The target is a repeat protein of the TIGR01451 family from Salipiger aestuarii.

Target sequence: MPTKHDIPDYRHGETLQLSVTLSNDGGPVTSGTVVFRAGQRGQAALVELPLTHAGSGLWTLDANASALAPLTSGAVFGYEIWETASARVFLTGELRVNRSLSVPT

Starting nanobody, numbered sequentially like the target: EVQLVESGGGLVQPGGSLRLSCAASGSTFNVDYMAWYRQAPGKGRELVAGISNLGNTYYADSVKGRFTISRDNAKNTLYLQMNSLRPEDTAVYYCAFRIPPKDDGIAKYYWGQGTLVTVSS

All structures and binding outcomes here are computed predictions, and none has been measured.

Binder D103, in CDR3, has no steady target contact. Is the D103Y variant expected to hold on as well as the starting design?

Prediction: Yes, just as well. Y103 rests against target R41, and the backbone of binder K102 gains a hydrogen bond to that arginine. These additions bring no clear benefit, so the start remains the incumbent.

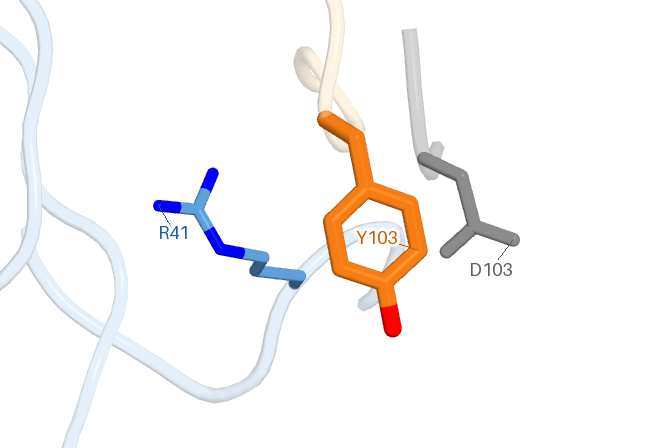
D103Y beside target R41, with the old side chain gray, the new one orange and target residues blue. In every panel, a dashed line is a polar contact in that particular model; the text goes by what most predictions agree on, which may be fewer bonds.

Binder P100, in CDR3, lies against target G42 and Q43. Compared with the incumbent, does P100K improve predicted binding?

Prediction: No, binding declines sharply. The candidate has no reliable placement on the target. Proline's rigid ring may hold CDR3 in a shape that flexible lysine cannot maintain.

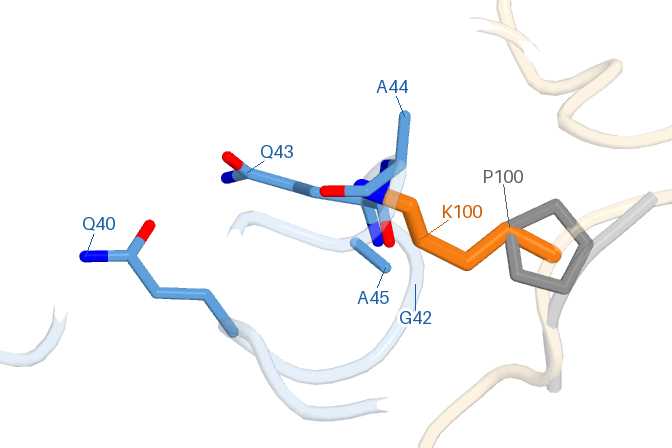
P100K overlaid on the earlier pose, near target G42, Q43 and A44.

The next candidate combines Y33F, P101T and D103Y. Binder Y33 (CDR1) touches target W82, P101 (CDR3) shares a backbone hydrogen bond with target G42, and D103 has no steady partner. Is the combination predicted to strengthen or weaken binding?

Prediction: Strengthen it, making this the incumbent. F33 stays against W82, T101 only grazes G42, and Y103 has no steady contact here. The contacts do not explain the gain, and no single substitution can take credit.

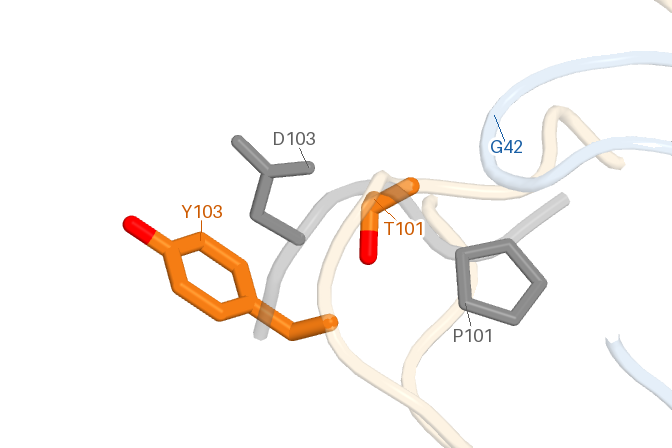
D103Y and P101T with target G42.

Binder L54, in CDR2, sits against target L46, V47 and E48. Does the model favor binding with L54S?

Prediction: No, it is far worse, with no dependable pose. Small, polar serine probably cannot replace leucine's nonpolar cover over this strand.

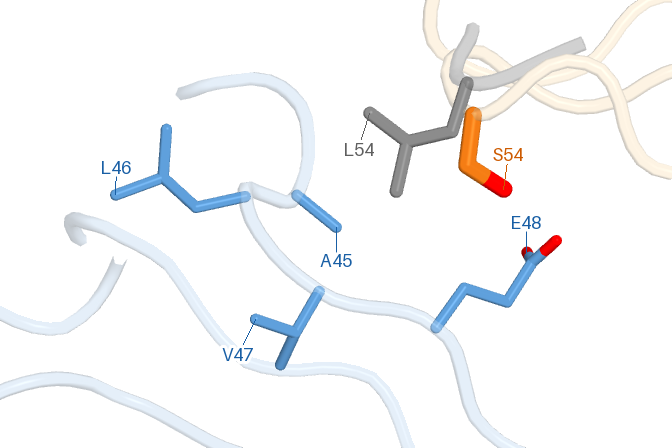
L54S overlaid on the earlier pose, near target L46, V47 and E48.

Binder N56 and Y58 (CDR2) both hydrogen-bond to target E48, and Y58 also touches target T33 and T84. Binder R98 (CDR3) forms a salt bridge with target E80 and contacts W82, though it lies near the like charge of R37. With N56Y, Y58R and R98N, is the nanobody expected to hold on as well?

Prediction: No, far less well, and its position becomes uncertain. Two partners of E48 change and the salt-bridging charge disappears, but their effects cannot be separated.

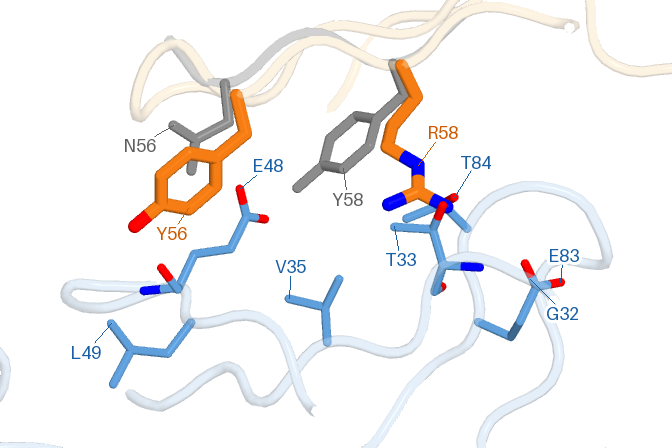
Y58R and N56Y overlaid on the earlier pose, near target T33, E48 and T84.

Binder D32 (CDR1) has a salt bridge and a backbone hydrogen bond with target R37, touches A44 and sits near the like charge of E80. Binder S52 (CDR2) hydrogen-bonds to target E48, while D104 (CDR3) brushes target T92. Do D32Y, S52Q and D104N together improve predicted binding?

Prediction: No, it falls steeply, and no convincing complex emerges. Losing the charge that pairs with R37 is one plausible cause among three changes.

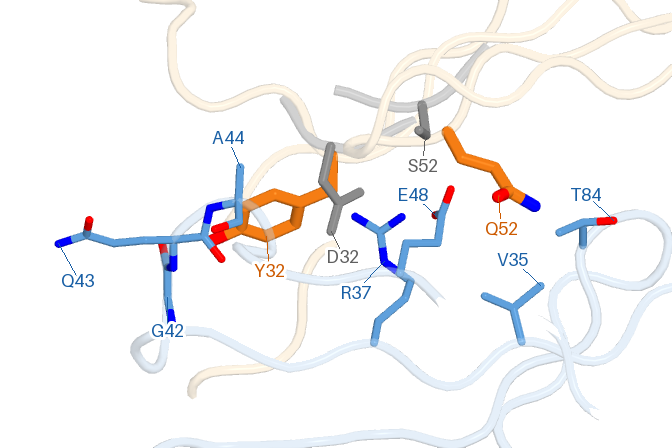
D32Y and S52Q overlaid on the earlier pose, near target R37, A44 and E48.

Binder F33 leans on target W82. Is F33N predicted to strengthen or weaken binding?

Prediction: Neither; binding stays about the same, and the incumbent keeps F33. Asparagine still reaches W82, suggesting that this contact does not require an aromatic ring.

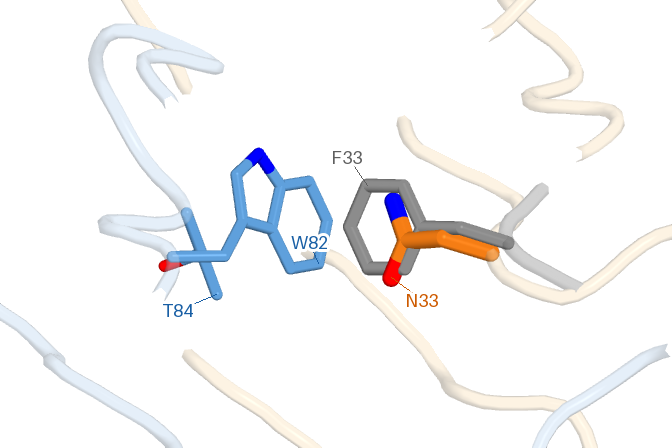
F33N with target W82 and T84.

Binder Y58 touches target T33 and T84 and hydrogen-bonds to E48. Is the nanobody expected to bind better with Y58K?

Prediction: No, much worse. The pose shifts, and K58 keeps only the T33 contact. Although lysine could in principle pair with glutamate, it apparently cannot reproduce tyrosine's broad ring and well-placed hydroxyl.

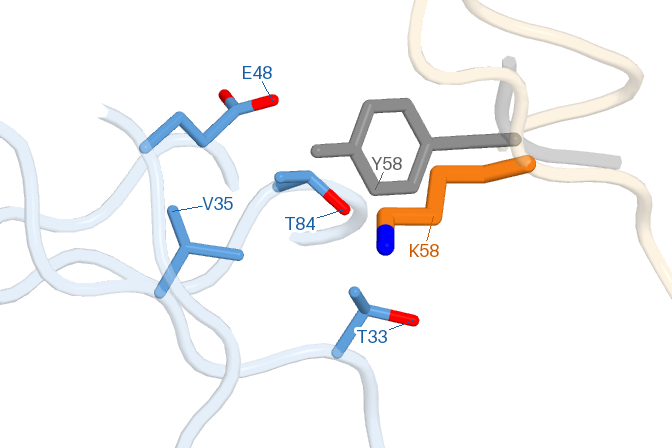
Y58K with target T33, V35, E48 and T84.

In CDR1, binder N30 skims target A44, D32 pairs with target R37, and F33 meets target W82. Is a candidate with N30Y, D32W and F33R expected to hold on as well?

Prediction: No, far less well; the model cannot place it with confidence. Three larger side chains may crowd the interface, and the acidic partner of R37 is gone, but none is tested alone.

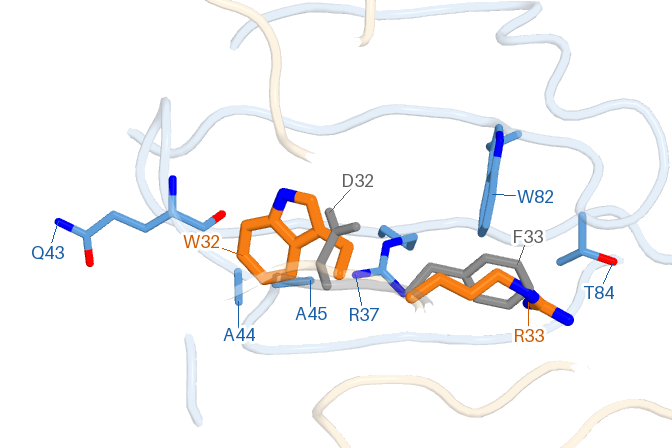
D32W and F33R overlaid on the earlier pose, near target R37, A44 and W82.

Binder S52 offers its hydroxyl to target E48. Against the incumbent, does S52L improve predicted binding?

Prediction: No, binding declines. L52 contacts target V35, E48 and W82 but cannot supply the side-chain hydrogen bond. Binder D32 loses its backbone bond to target R37 and approaches the like charge of E48. New bonds from D32 to the target A45 backbone and from the binder N53 backbone to E48 apparently fail to compensate.

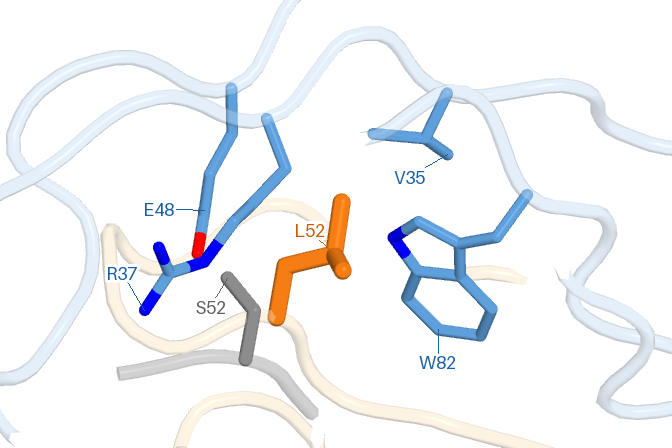
S52L with target V35, R37, E48 and W82.

Binder N56 also hydrogen-bonds to target E48. Is N56P predicted to strengthen or weaken binding?

Prediction: Weaken it greatly, leaving no trustworthy pose. Proline cannot donate a hydrogen bond and may also distort CDR2.

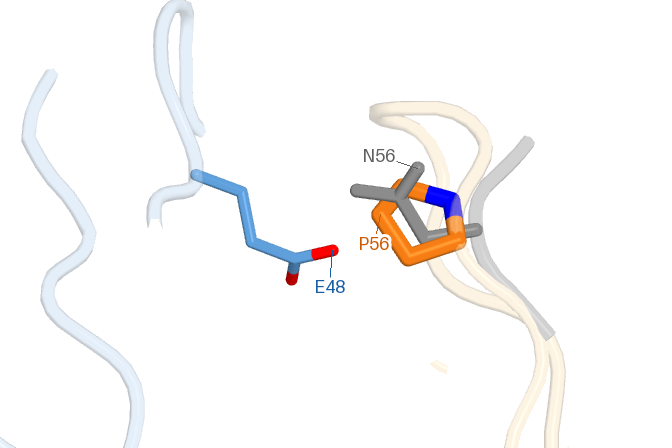
N56P overlaid on the earlier pose, near target E48.

Binder D104 makes only glancing contact with target T92. Does the model favor binding with D104Q?

Prediction: No, it is far worse, and the docking is uncertain. So faint a contact does not explain the loss; aspartate might instead support the shape of CDR3.

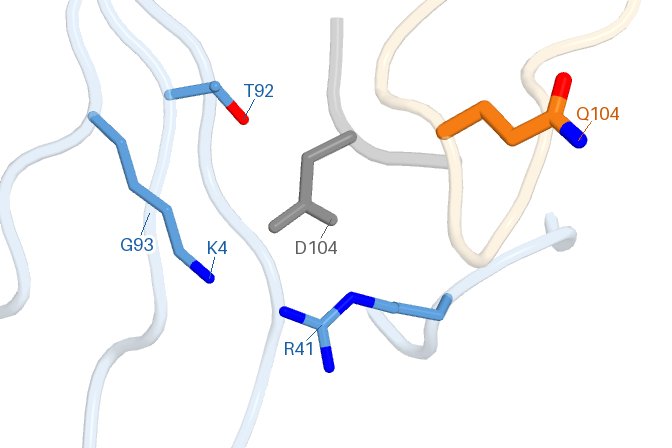
D104Q overlaid on the earlier pose, near target K4, R41 and T92.

Binder Y58 spans target T33, T84 and E48. Is the Y58R variant expected to hold on as well as the incumbent?

Prediction: No, less well, though the loss is smaller than with lysine. R58 likewise retains only T33. A positive charge seems a poor replacement for tyrosine's fit.

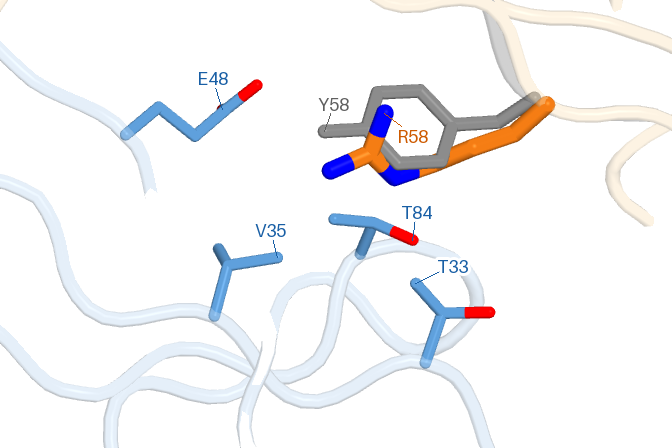
Y58R with target T33, V35, E48 and T84.

Binder F33 contacts target W82, S52 bonds to target E48, and D104 grazes target T92. Do F33Y, S52R and D104N together improve predicted binding?

Prediction: No, it drops sharply, with no settled arrangement. The starting design accommodates Y33, so suspicion falls more on positions 52 and 104, where other single substitutions also hurt.

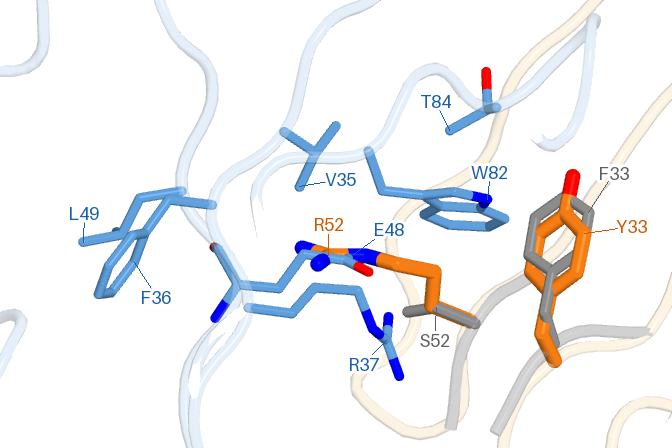
S52R and F33Y overlaid on the earlier pose, near target R37, E48 and W82.

Binder G105, in CDR3, lightly touches target P2, V89 and T92. Is G105L predicted to strengthen or weaken binding?

Prediction: Weaken it severely, and no reliable pose remains. Leucine may not fit here, or the loop may need a backbone bend that glycine allows.

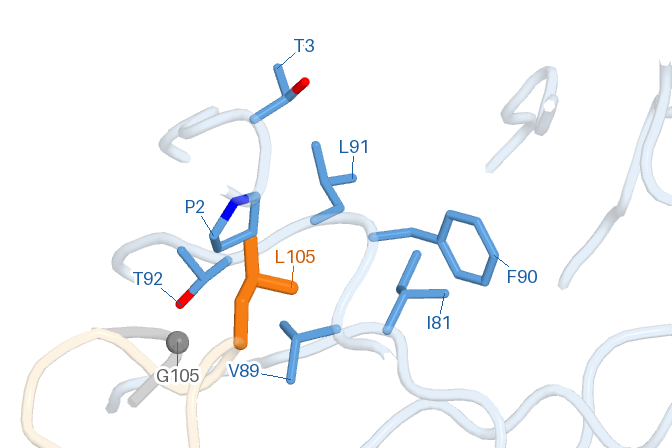
G105L overlaid on the earlier pose, near target P2, V89 and T92.

Binder I106, in CDR3, has no consistent target partner. Is the nanobody expected to bind better with I106D?

Prediction: Yes, better, and this becomes the incumbent. D106 just brushes target M1, P2 and V89. These contacts explain little, though replacing an unused hydrophobic side chain with a water-friendly one may help the loop settle.

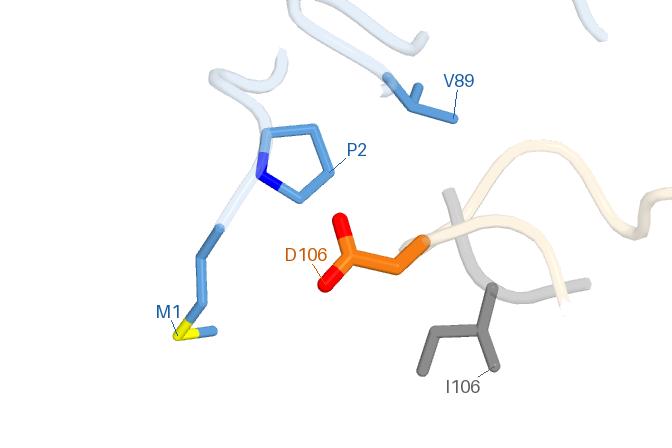
I106D with target M1, P2 and V89.

Binder Y109, in CDR3, rests on target A87. Is the Y109L variant expected to hold on as well?

Prediction: Yes, and even better, so it takes over as incumbent. L109 keeps the A87 contact. Leucine may suit that small nonpolar partner, but the contacts reveal no clear cause.

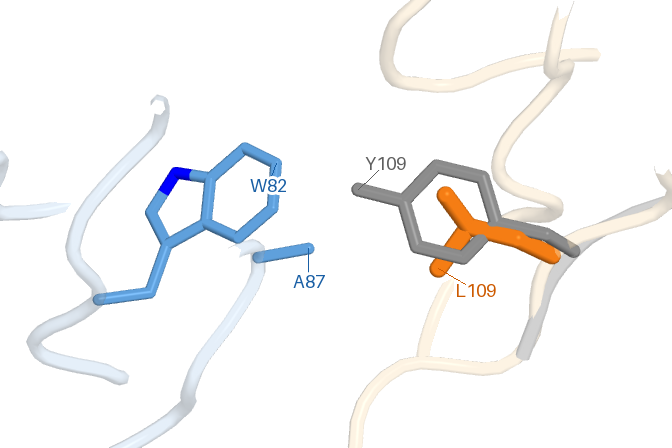
Y109L with target W82 and A87.

In this incumbent, binder R98 still pairs with target E80, and the K102 backbone bonds to target R41. Binder Y103 now lies against target A38, G39, R41, G78, Y79 and E80, hydrogen-bonding to the G39 backbone. Do R98K, K102G and Y103D together improve predicted binding?

Prediction: No, it declines steeply. K98 preserves the salt bridge, but G102 only skims R41 and G42, and D103 has no steady contact. Binder T101 loses its backbone bond to target G42, and L109 leaves A87. Losing the tyrosine's broad footprint is a plausible cause, though it is not isolated.

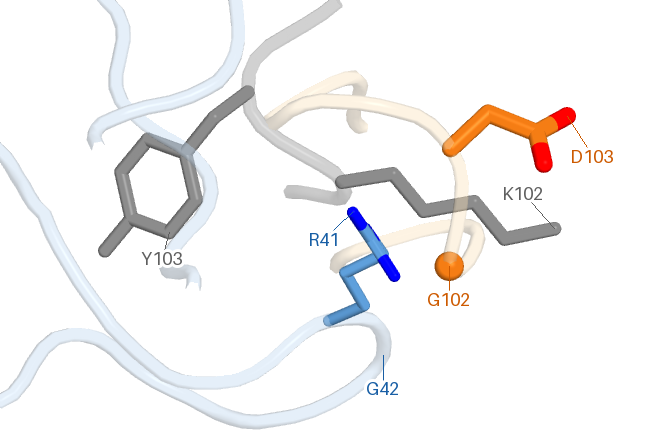
Y103D and K102G near target R41 and G42, with the old binder overlaid on the new pose.

Binder F33 contacts target W82 and T84, N56 bonds to target E48, and P100 lies along target G42, Q43 and A44. Are F33W, N56S and P100I together predicted to strengthen or weaken binding?

Prediction: Weaken it greatly. W33 and S56 keep their predecessors' contacts, while I100 loses A44. Binder N30 gains a bond to the target G42 backbone, but T101, K102 and D32 lose hydrogen bonds to target G42, R41 and A45, respectively. This fits a shaping role for proline, although three residues change at once.

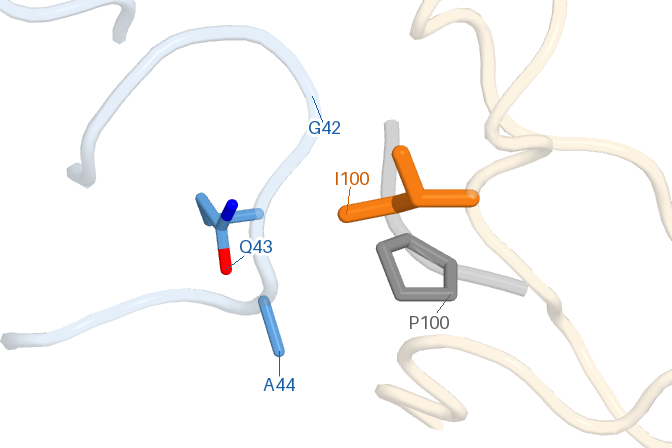
P100I with target G42, Q43 and A44.

The best design carries Y33F, P101T, D103Y, I106D and Y109L. It is predicted to bind far better than the start, with a confidently modelled interface.

Final sequence: EVQLVESGGGLVQPGGSLRLSCAASGSTFNVDFMAWYRQAPGKGRELVAGISNLGNTYYADSVKGRFTISRDNAKNTLYLQMNSLRPEDTAVYYCAFRIPTKYDGDAKLYWGQGTLVTVSS

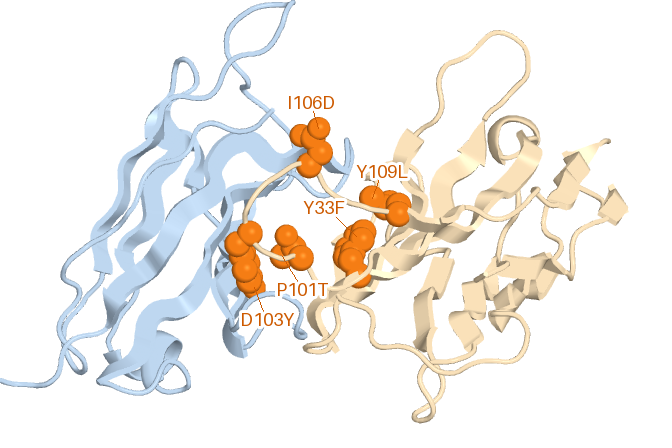
The final complex, with the target pale blue, the binder pale orange and side chains that differ from the start as orange spheres.

For this target, the predictions favor a CDR2 that surrounds target E48 with hydrogen-bonding side chains: small S52, polar N56 and aromatic Y58, with nonpolar L54 covering the neighboring strand. They also support keeping the complementary charges of binder D32 against target R37 and binder R98 against target E80, although neither is tested alone.

In CDR3, the favored design has rigid P100 beside the target's R41 to A44 loop, backbone hydrogen bonds from positions 101 and 102, and a broad tyrosine at 103. It keeps D104 and G105 despite their faint contacts, and prefers aspartate at 106 and leucine at 109. Binder position 33, facing target W82, accepts either phenylalanine or asparagine.

The predictions argue against bulk at binder positions 52 and 105, serine at 54, proline at 56, a positive charge at 58, and replacing P100 or D104.